Mutating an antibody against the putative N-acetyltransferase YhbS

The target is YhbS, a putative N-acetyltransferase from Mucilaginibacter: MIIRIIEKTEYPKARKLCEACSYNGGLQDDDLVVMAEDDEFIGAVKICTEHGEKVLRGMQIDCARRRKGTGTLVLKFLRENIDRKDCYCIPYKHLKAFYGQIGFEEISPAGASCFLAERLTKYSANGLDVMVMKEKT

The starting binder is an antibody Fv, with its heavy chain (HC) and light chain (LC) each numbered sequentially: VH: EVQLQQSGAELVKAGASVKLSCPASGLKITYREMHWVKQRPEQGLEWIGRIIPHEGNTKFDPKFQGKATITADTSSNTAYLQLSSLTSEDTAVYYCARVNFWTLKYWGQGTTLTVSS VL: DIQMTQSSSSFSVSLGDRVTITCKATEDIRNQLAWYQQKPGSAPRLLISGASRLETGVPSRFSGSGSGKDYTLSITSLQTEDVATYYCQQYKSDLYTFGGGTKLEIK

This is the structural model for those sequences.
Amino acid sequence: MIIRIIEKTEYPKARKLCEACSYNGGLQDDDLVVMAEDDEFIGAVKICTEHGEKVLRGMQIDCARRRKGTGTLVLKFLRENIDRKDCYCIPYKHLKAFYGQIGFEEISPAGASCFLAERLTKYSANGLDVMVMKEKT
Amino acid sequence: EVQLQQSGAELVKAGASVKLSCPASGLKITYREMHWVKQRPEQGLEWIGRIIPHEGNTKFDPKFQGKATITADTSSNTAYLQLSSLTSEDTAVYYCARVNFWTLKYWGQGTTLTVSS
Amino acid sequence: DIQMTQSSSSFSVSLGDRVTITCKATEDIRNQLAWYQQKPGSAPRLLISGASRLETGVPSRFSGSGSGKDYTLSITSLQTEDVATYYCQQYKSDLYTFGGGTKLEIK
Repeated sequence: MIIRIIEKTEYPKARKLCEACSYNGGLQDDDLVVMAEDDEFIGAVKICTEHGEKVLRGMQIDCARRRKGTGTLVLKFLRENIDRKDCYCIPYKHLKAFYGQIGFEEISPAGASCFLAERLTKYSANGLDVMVMKEKT
Repeated sequence: EVQLQQSGAELVKAGASVKLSCPASGLKITYREMHWVKQRPEQGLEWIGRIIPHEGNTKFDPKFQGKATITADTSSNTAYLQLSSLTSEDTAVYYCARVNFWTLKYWGQGTTLTVSS
Repeated sequence: DIQMTQSSSSFSVSLGDRVTITCKATEDIRNQLAWYQQKPGSAPRLLISGASRLETGVPSRFSGSGSGKDYTLSITSLQTEDVATYYCQQYKSDLYTFGGGTKLEIK
């Protein structure tokens, strides 16, 4: 299994791959993408810049592949290679310990920007059991 | 904390070569870009080039093609800049820098190179 | 290759001034622009990325704006510690390029 950061020169090809695989999250020029693969695509995460904030957003890891510990390996890779100070994420609450492994802590929505608080509200209104977390140090 | 602790000042004769070092701590350099930047006395910043250490993949400003070589040793977490056929135009401060996302977040203190005749 | 032009090499300024520094690219760089501050004898310091995103620890009197080819760095209520040289830098290409720099000097 190979875990790597996608180079910007690869973004035109990566965008086409995302479209072909029905990944609807998109890929913006300033996104940083970490991808896990072996013979096939396993999964990816990205750090986006949205309204001046850095937001960690997971892509789906293909459940049919069922690679135990892939998510942990990807997050540890991010920890070793990217300083994520003041990055946010909005994960499911049952994943609190998972993101906690790399330094994320749950915060009050009042402690996040209006943009993130509104996104939390939207997700919660759609029935998702999520929380806002912030990378401290 | 992330630190780039560049090697000390160098005084080198024209026509010789020099190799400057940039050991990094606090983050791995293996999969992220290490960059080098030149600044002549009283002049602006000039981008020299960068390396992605894992692949050995380099890019250079055309002005430095044939002048500069950038290498890295991932086991020591150190990037290197080698300059060949030194002239007085190579007298400058040389900075190493490490990206965090795509911008030069972490900078070394600079190494002063003086080329003597 | 993408060239970056800062039209003024220096400004004479007074404490408390609003200062605007401009930077122009030879092509659309889609906000992939950074601003650096450099004080004499020191390494550059990253202030702004993505044309407008302030780096952690940078005072809020600094701001960045612009799009396409044209970008600005603004300092409201100039302080003594802001006396420095300011560089823009594009990272749209993997061949990074800096502007020529703009030095602020107190009158």

Every structure and binding outcome described here is predicted by computation, not measured.

What does HC N100S do to the starting design? HC N100, in CDR-H3, rests against target D83 and hydrogen bonds to its backbone. The predicted effect is strongly negative. The mutant has no reliable binding pose, so its contacts cannot be read, but serine may be too short to reach that backbone. The starting design remains the incumbent, the best so far and the base for the next mutation.

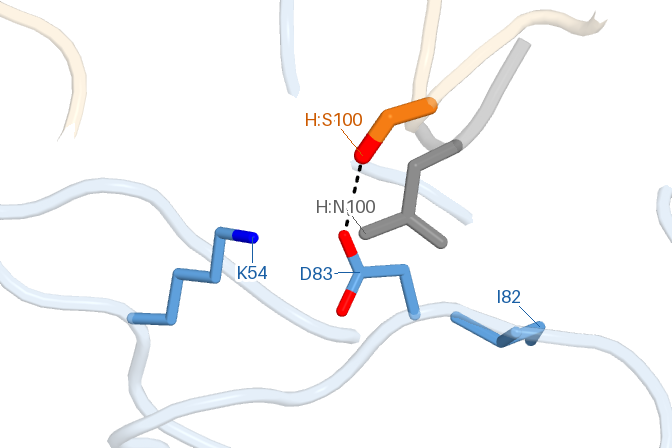
HC N100S beside target K54, I82 and D83, with the old side chain in gray, the new one in orange and target residues in blue. These views use one predicted model apiece and draw its polar contacts as dashes; the description keeps to bonds found in a majority of the models.

How does a bigger ring fare in CDR-H1, with HC Y31W? The tyrosine lies against F77 and N81 on a target helix. Predicted binding is essentially unchanged, and the mutation is not kept. Tryptophan holds the same partners and also reaches target R4, so there seems to be room for a larger ring but little reward for it.

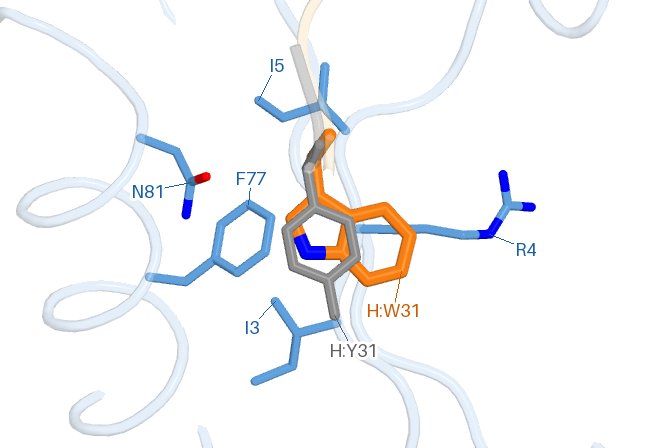
HC Y31W with target I3, R4, I5, F77 and N81.

What about HC R98H, at the base of CDR-H3? The arginine hydrogen bonds to the backbone of target N81. This mutant is predicted to bind far worse, and it cannot be placed on the target with confidence. Histidine is shorter and usually uncharged, and probably cannot stand in for arginine's long reach. The arginine stays.

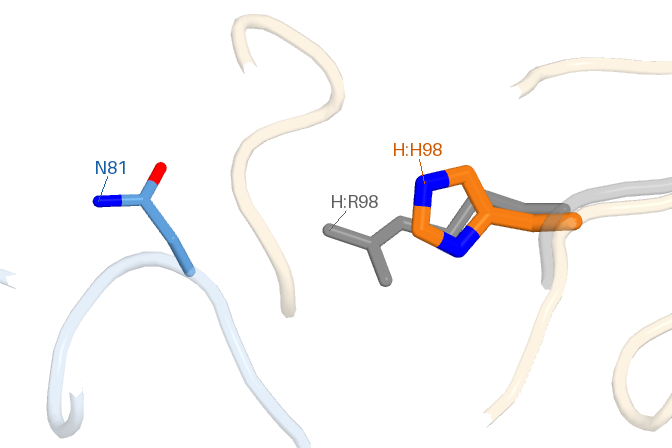
HC R98H next to target N81.

What happens with a smaller ring, HC Y31H? The residue being replaced is again the tyrosine touching target F77 and N81. The predicted effect is positive, and this mutant becomes the incumbent. Histidine keeps those contacts, while elsewhere LC Y91 gains a hydrogen bond to target D30. A compact polar ring may let the antibody settle a little differently, though the local contacts do not explain the gain.

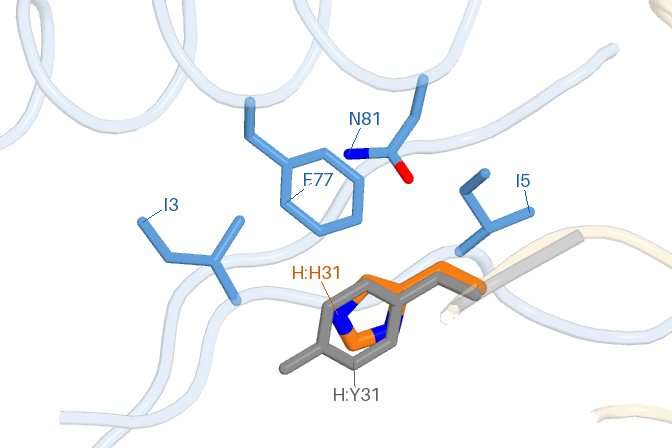
HC Y31H with target I3, I5, F77 and N81.

How does the new incumbent respond to HC Y106L? This CDR-H3 tyrosine hydrogen bonds to target D83. The mutant is predicted to bind much worse and is dropped. No dependable pose emerges, but leucine has no hydroxyl to offer an aspartate, so losing that bond is a plausible cause, as is losing the ring's support for the loop.

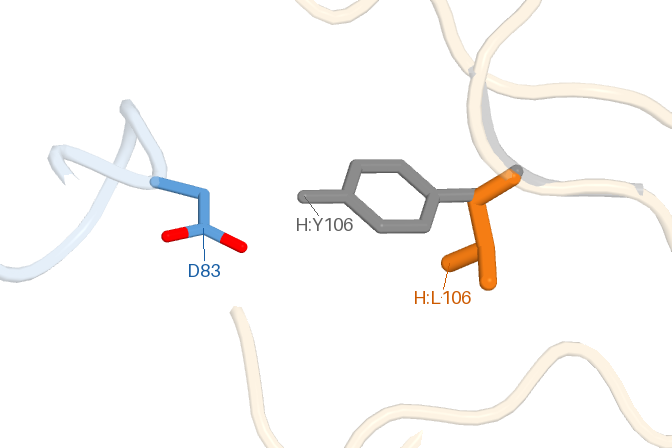
HC Y106L laid onto the incumbent's pose, near target D83.

What if a small polar residue replaces the histidine, as in HC H31T? HC H31 sits against target F77 and N81. Here the predicted effect is strongly negative, so histidine stays. The complex becomes too uncertain to interpret. Threonine can hydrogen bond, but its short, branched side chain probably cannot cover the helix surface as a ring does.

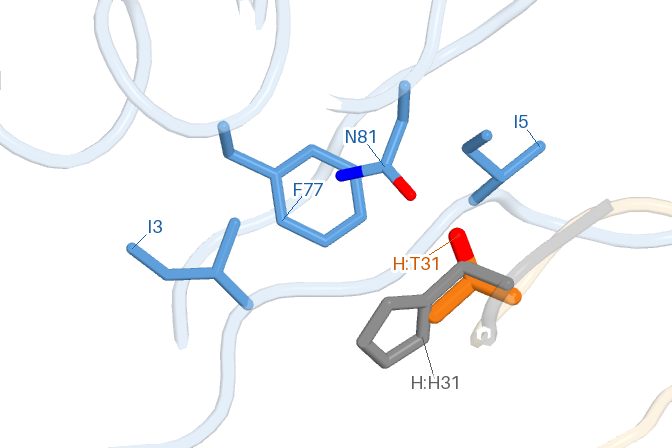
HC H31T laid onto the incumbent's pose, with target I3, I5, F77 and N81.

And a hydrophobic residue there, HC H31I? This removes the same histidine from target F77 and N81. The mutant is predicted to bind far worse, with no trustworthy pose, and is discarded. Isoleucine might seem a natural neighbor for phenylalanine, but the result suggests that a flat shape matters more here than greasiness.

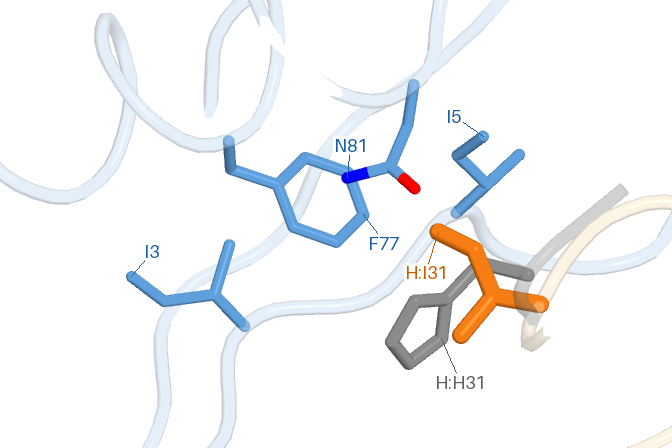
HC H31I among target I3, I5, F77 and N81.

Over in CDR-L2, what does LC G50D do? The glycine only grazes target D30. The predicted effect is large and negative, and glycine is retained. Without a credible pose the reason is a guess, but the mutation adds bulk where there was no side chain and puts a negative charge near a target aspartate.

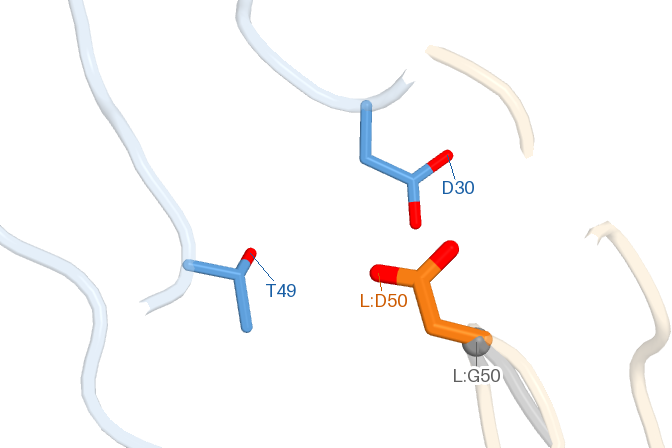
LC G50D laid onto the incumbent's pose, near target D30 and T49.

What comes of adding a hydroxyl with HC F101Y? This CDR-H3 phenylalanine nestles against target I82 and the strand residues L32, I47 and K54. The mutant is predicted to bind better and takes over as incumbent. Tyrosine still touches I47, K54 and I82, trading L32 for contact and a hydrogen bond with target D86. D86 also gains a salt bridge to LC R53 and loses its hydrogen bond to LC T56. The likely advantage is a ring that covers the hydrophobic patch while presenting a polar tip at its edge.

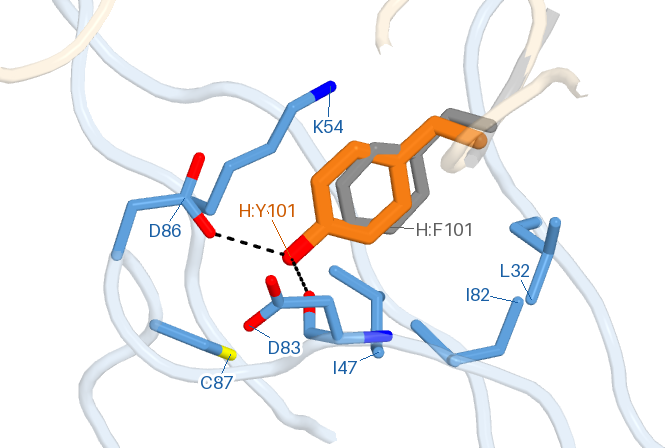
HC F101Y with target L32, I47, K54, I82, D83, D86 and C87.

With tyrosine now next door, how does HC N100S fare? The asparagine still leans on target D83 and hydrogen bonds to its backbone. Once more the predicted effect is strongly negative, and asparagine stays. This time there is a pose to inspect, and serine hardly reaches D83. HC L27 and HC R32 lose touch with target I82, and HC Y101 loses its bond to D86. New salt bridges, from HC K105 to target D83 and from LC R53 to target D30, do not compensate. The asparagine appears to help seat its neighbors as well as itself.

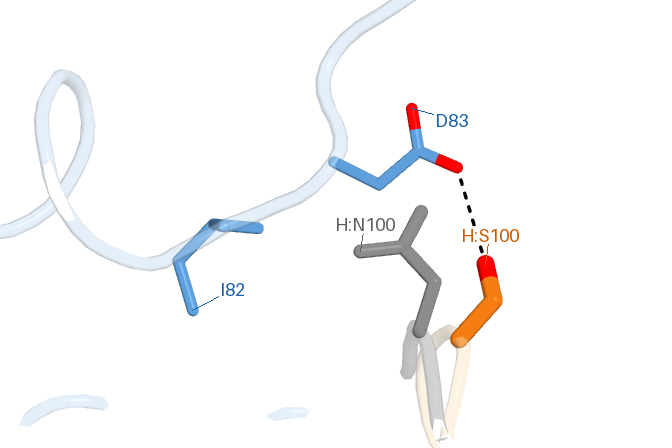
HC N100S beside target I82 and D83.

What does removing a charge in CDR-H1 do, with HC E33Q? The glutamate sits close to target E7, which is also negative. The predicted effect is positive, making this the new incumbent. Glutamine hydrogen bonds to E7, which also picks up a salt bridge with HC R32 and contact with HC W102, while LC R53 gives up a hydrogen bond to the backbone of target G52. Swapping an acid for a similarly sized amide probably relieves repulsion and lets E7 engage the surrounding residues.

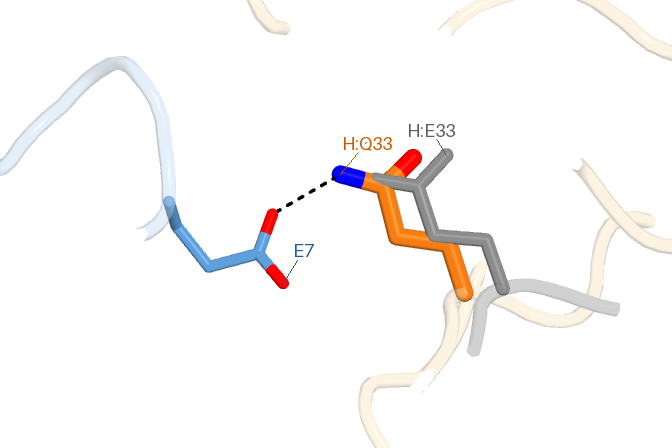
HC E33Q next to target E7.

How about a flexible, charged side chain in CDR-H3, HC Y101K? In the current incumbent, the tyrosine contacts target L32, I47, K54 and I82, and no longer shows the bond to D86. The mutant is predicted to bind far worse and is set aside. Lysine keeps L32 but turns toward target D30 and D31, forming a salt bridge with D30 and hydrogen bonds to its backbone and to target T49. Meanwhile HC N100 loses its bond to the backbone of target D83. The new polar contacts apparently cannot pay for leaving most of the hydrophobic patch.

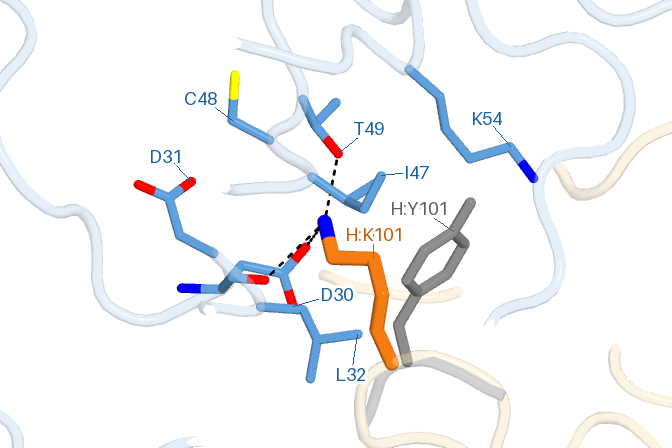
HC Y101K with target D30, D31, L32, I47, C48, T49 and K54.

What does leucine, which branches farther from the backbone than isoleucine, do in HC H31L? The histidine still contacts target F77 and N81. The predicted effect is strongly negative, and the incumbent stands. Leucine touches F77 but not N81, and a new backbone hydrogen bond between LC Y91 and target K8 does not rescue it. This fits the idea that an aromatic ring is needed to span both helix residues.

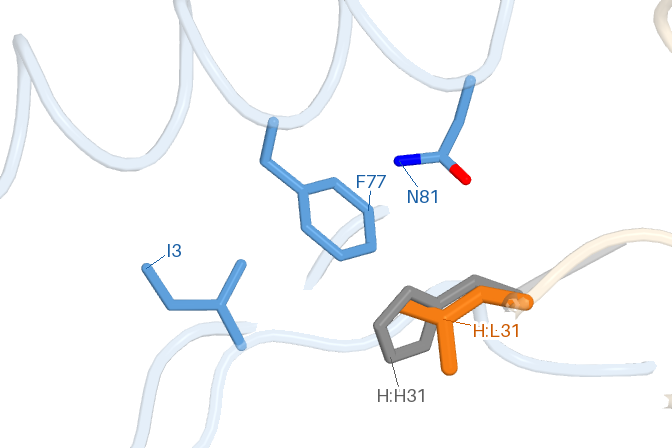
HC H31L with target I3, F77 and N81.

What follows from lengthening an acid in CDR-L3, with LC D94E? The aspartate rests against target T9. The predicted effect is neutral, so the mutation is not carried forward. Glutamate makes the same contact with the same charge, which suggests that the exact length matters little here.

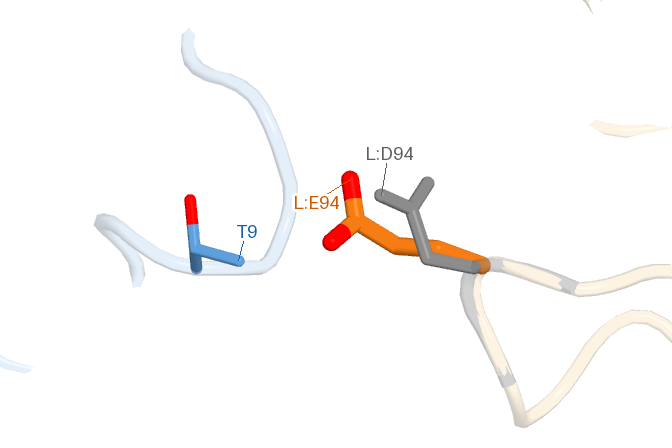
LC D94E beside target T9.

What about introducing a positive charge with LC Y96R? This CDR-L3 tyrosine has no consistent contact with the target. The mutant is predicted to bind about as well as the incumbent, which keeps its place. Arginine finds no lasting partner on the target either, probably explaining why such a large chemical change makes so little difference.

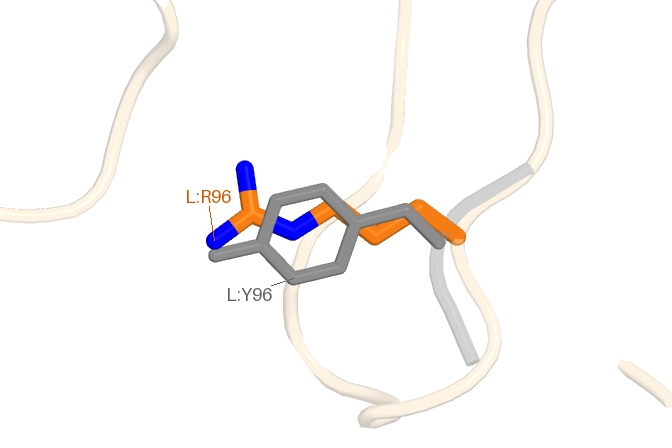
LC Y96R, with no target residue close enough to draw.

How does HC N57S play out in CDR-H2? The asparagine does not regularly touch the target. Predicted binding stays about level, and the mutation is not adopted. Serine likewise stays clear of the target. The same substitution is very costly at HC N100, so its effect seems to depend on whether the asparagine has a job at the interface.

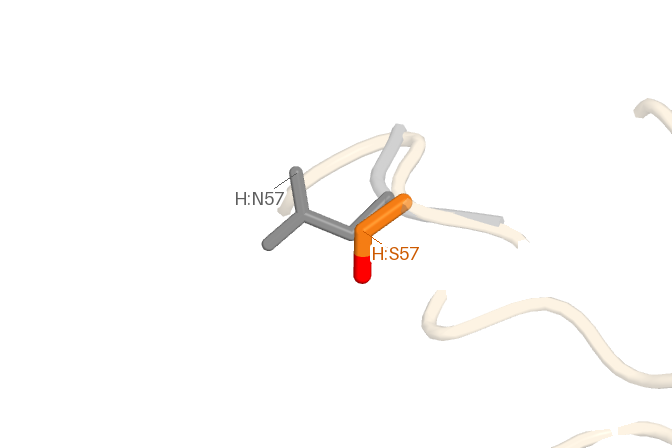
HC N57S, with no target residue near enough to show.

The best design overall carries HC Y31H, HC E33Q and HC F101Y. It has a confidently modelled interface and is predicted to bind far better than the starting antibody.

Its sequence is: VH: EVQLQQSGAELVKAGASVKLSCPASGLKITHRQMHWVKQRPEQGLEWIGRIIPHEGNTKFDPKFQGKATITADTSSNTAYLQLSSLTSEDTAVYYCARVNYWTLKYWGQGTTLTVSS VL: DIQMTQSSSSFSVSLGDRVTITCKATEDIRNQLAWYQQKPGSAPRLLISGASRLETGVPSRFSGSGSGKDYTLSITSLQTEDVATYYCQQYKSDLYTFGGGTKLEIK

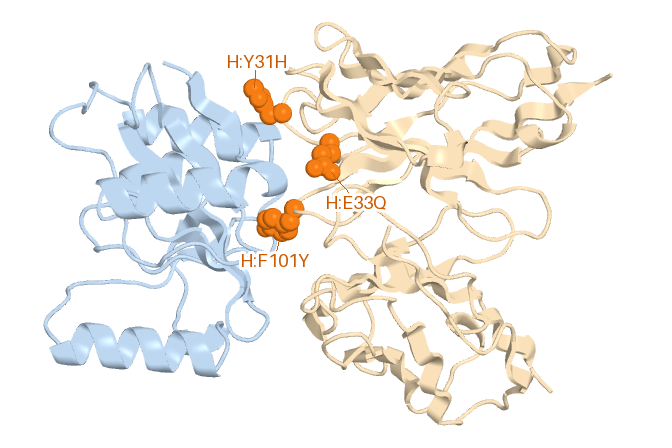
The whole final complex, with the target in pale blue, the binder in pale orange and the side chains that differ from the start as orange spheres.

So what does YhbS want from a binder? The predictions favor an interface carried mainly by CDR-H3 and CDR-H1, with aromatic rings at key positions. HC 101 covers target L32, I47, K54 and I82, where tyrosine is preferred to phenylalanine and lysine is strongly disfavored. HC 31 spans target F77 and N81, where histidine does best, tyrosine and tryptophan are workable, and threonine, isoleucine and leucine should be avoided.

The predictions also favor keeping the polar anchors along target N81 to D83: arginine at HC 98 and asparagine at HC 100 for the target's backbone, and tyrosine at HC 106 for D83. The smaller replacement tried at each is predicted to weaken binding sharply. Near the target's acidic E7 and D30, they favor avoiding negative charge, with glutamine at HC 33 and glycine at LC 50.

Other modelled contacts include HC K28 with target E80, HC R32 with E7, HC W102 with the surface around K8 and L32, and LC R30 with D29, though no mutant tests their importance. LC 94, LC 96 and HC 57 tolerate the changes tried without predicted benefit. Overall, the predictions favor modest chemical adjustments that preserve the rings and anchoring hydrogen bonds while removing a clash of like charges.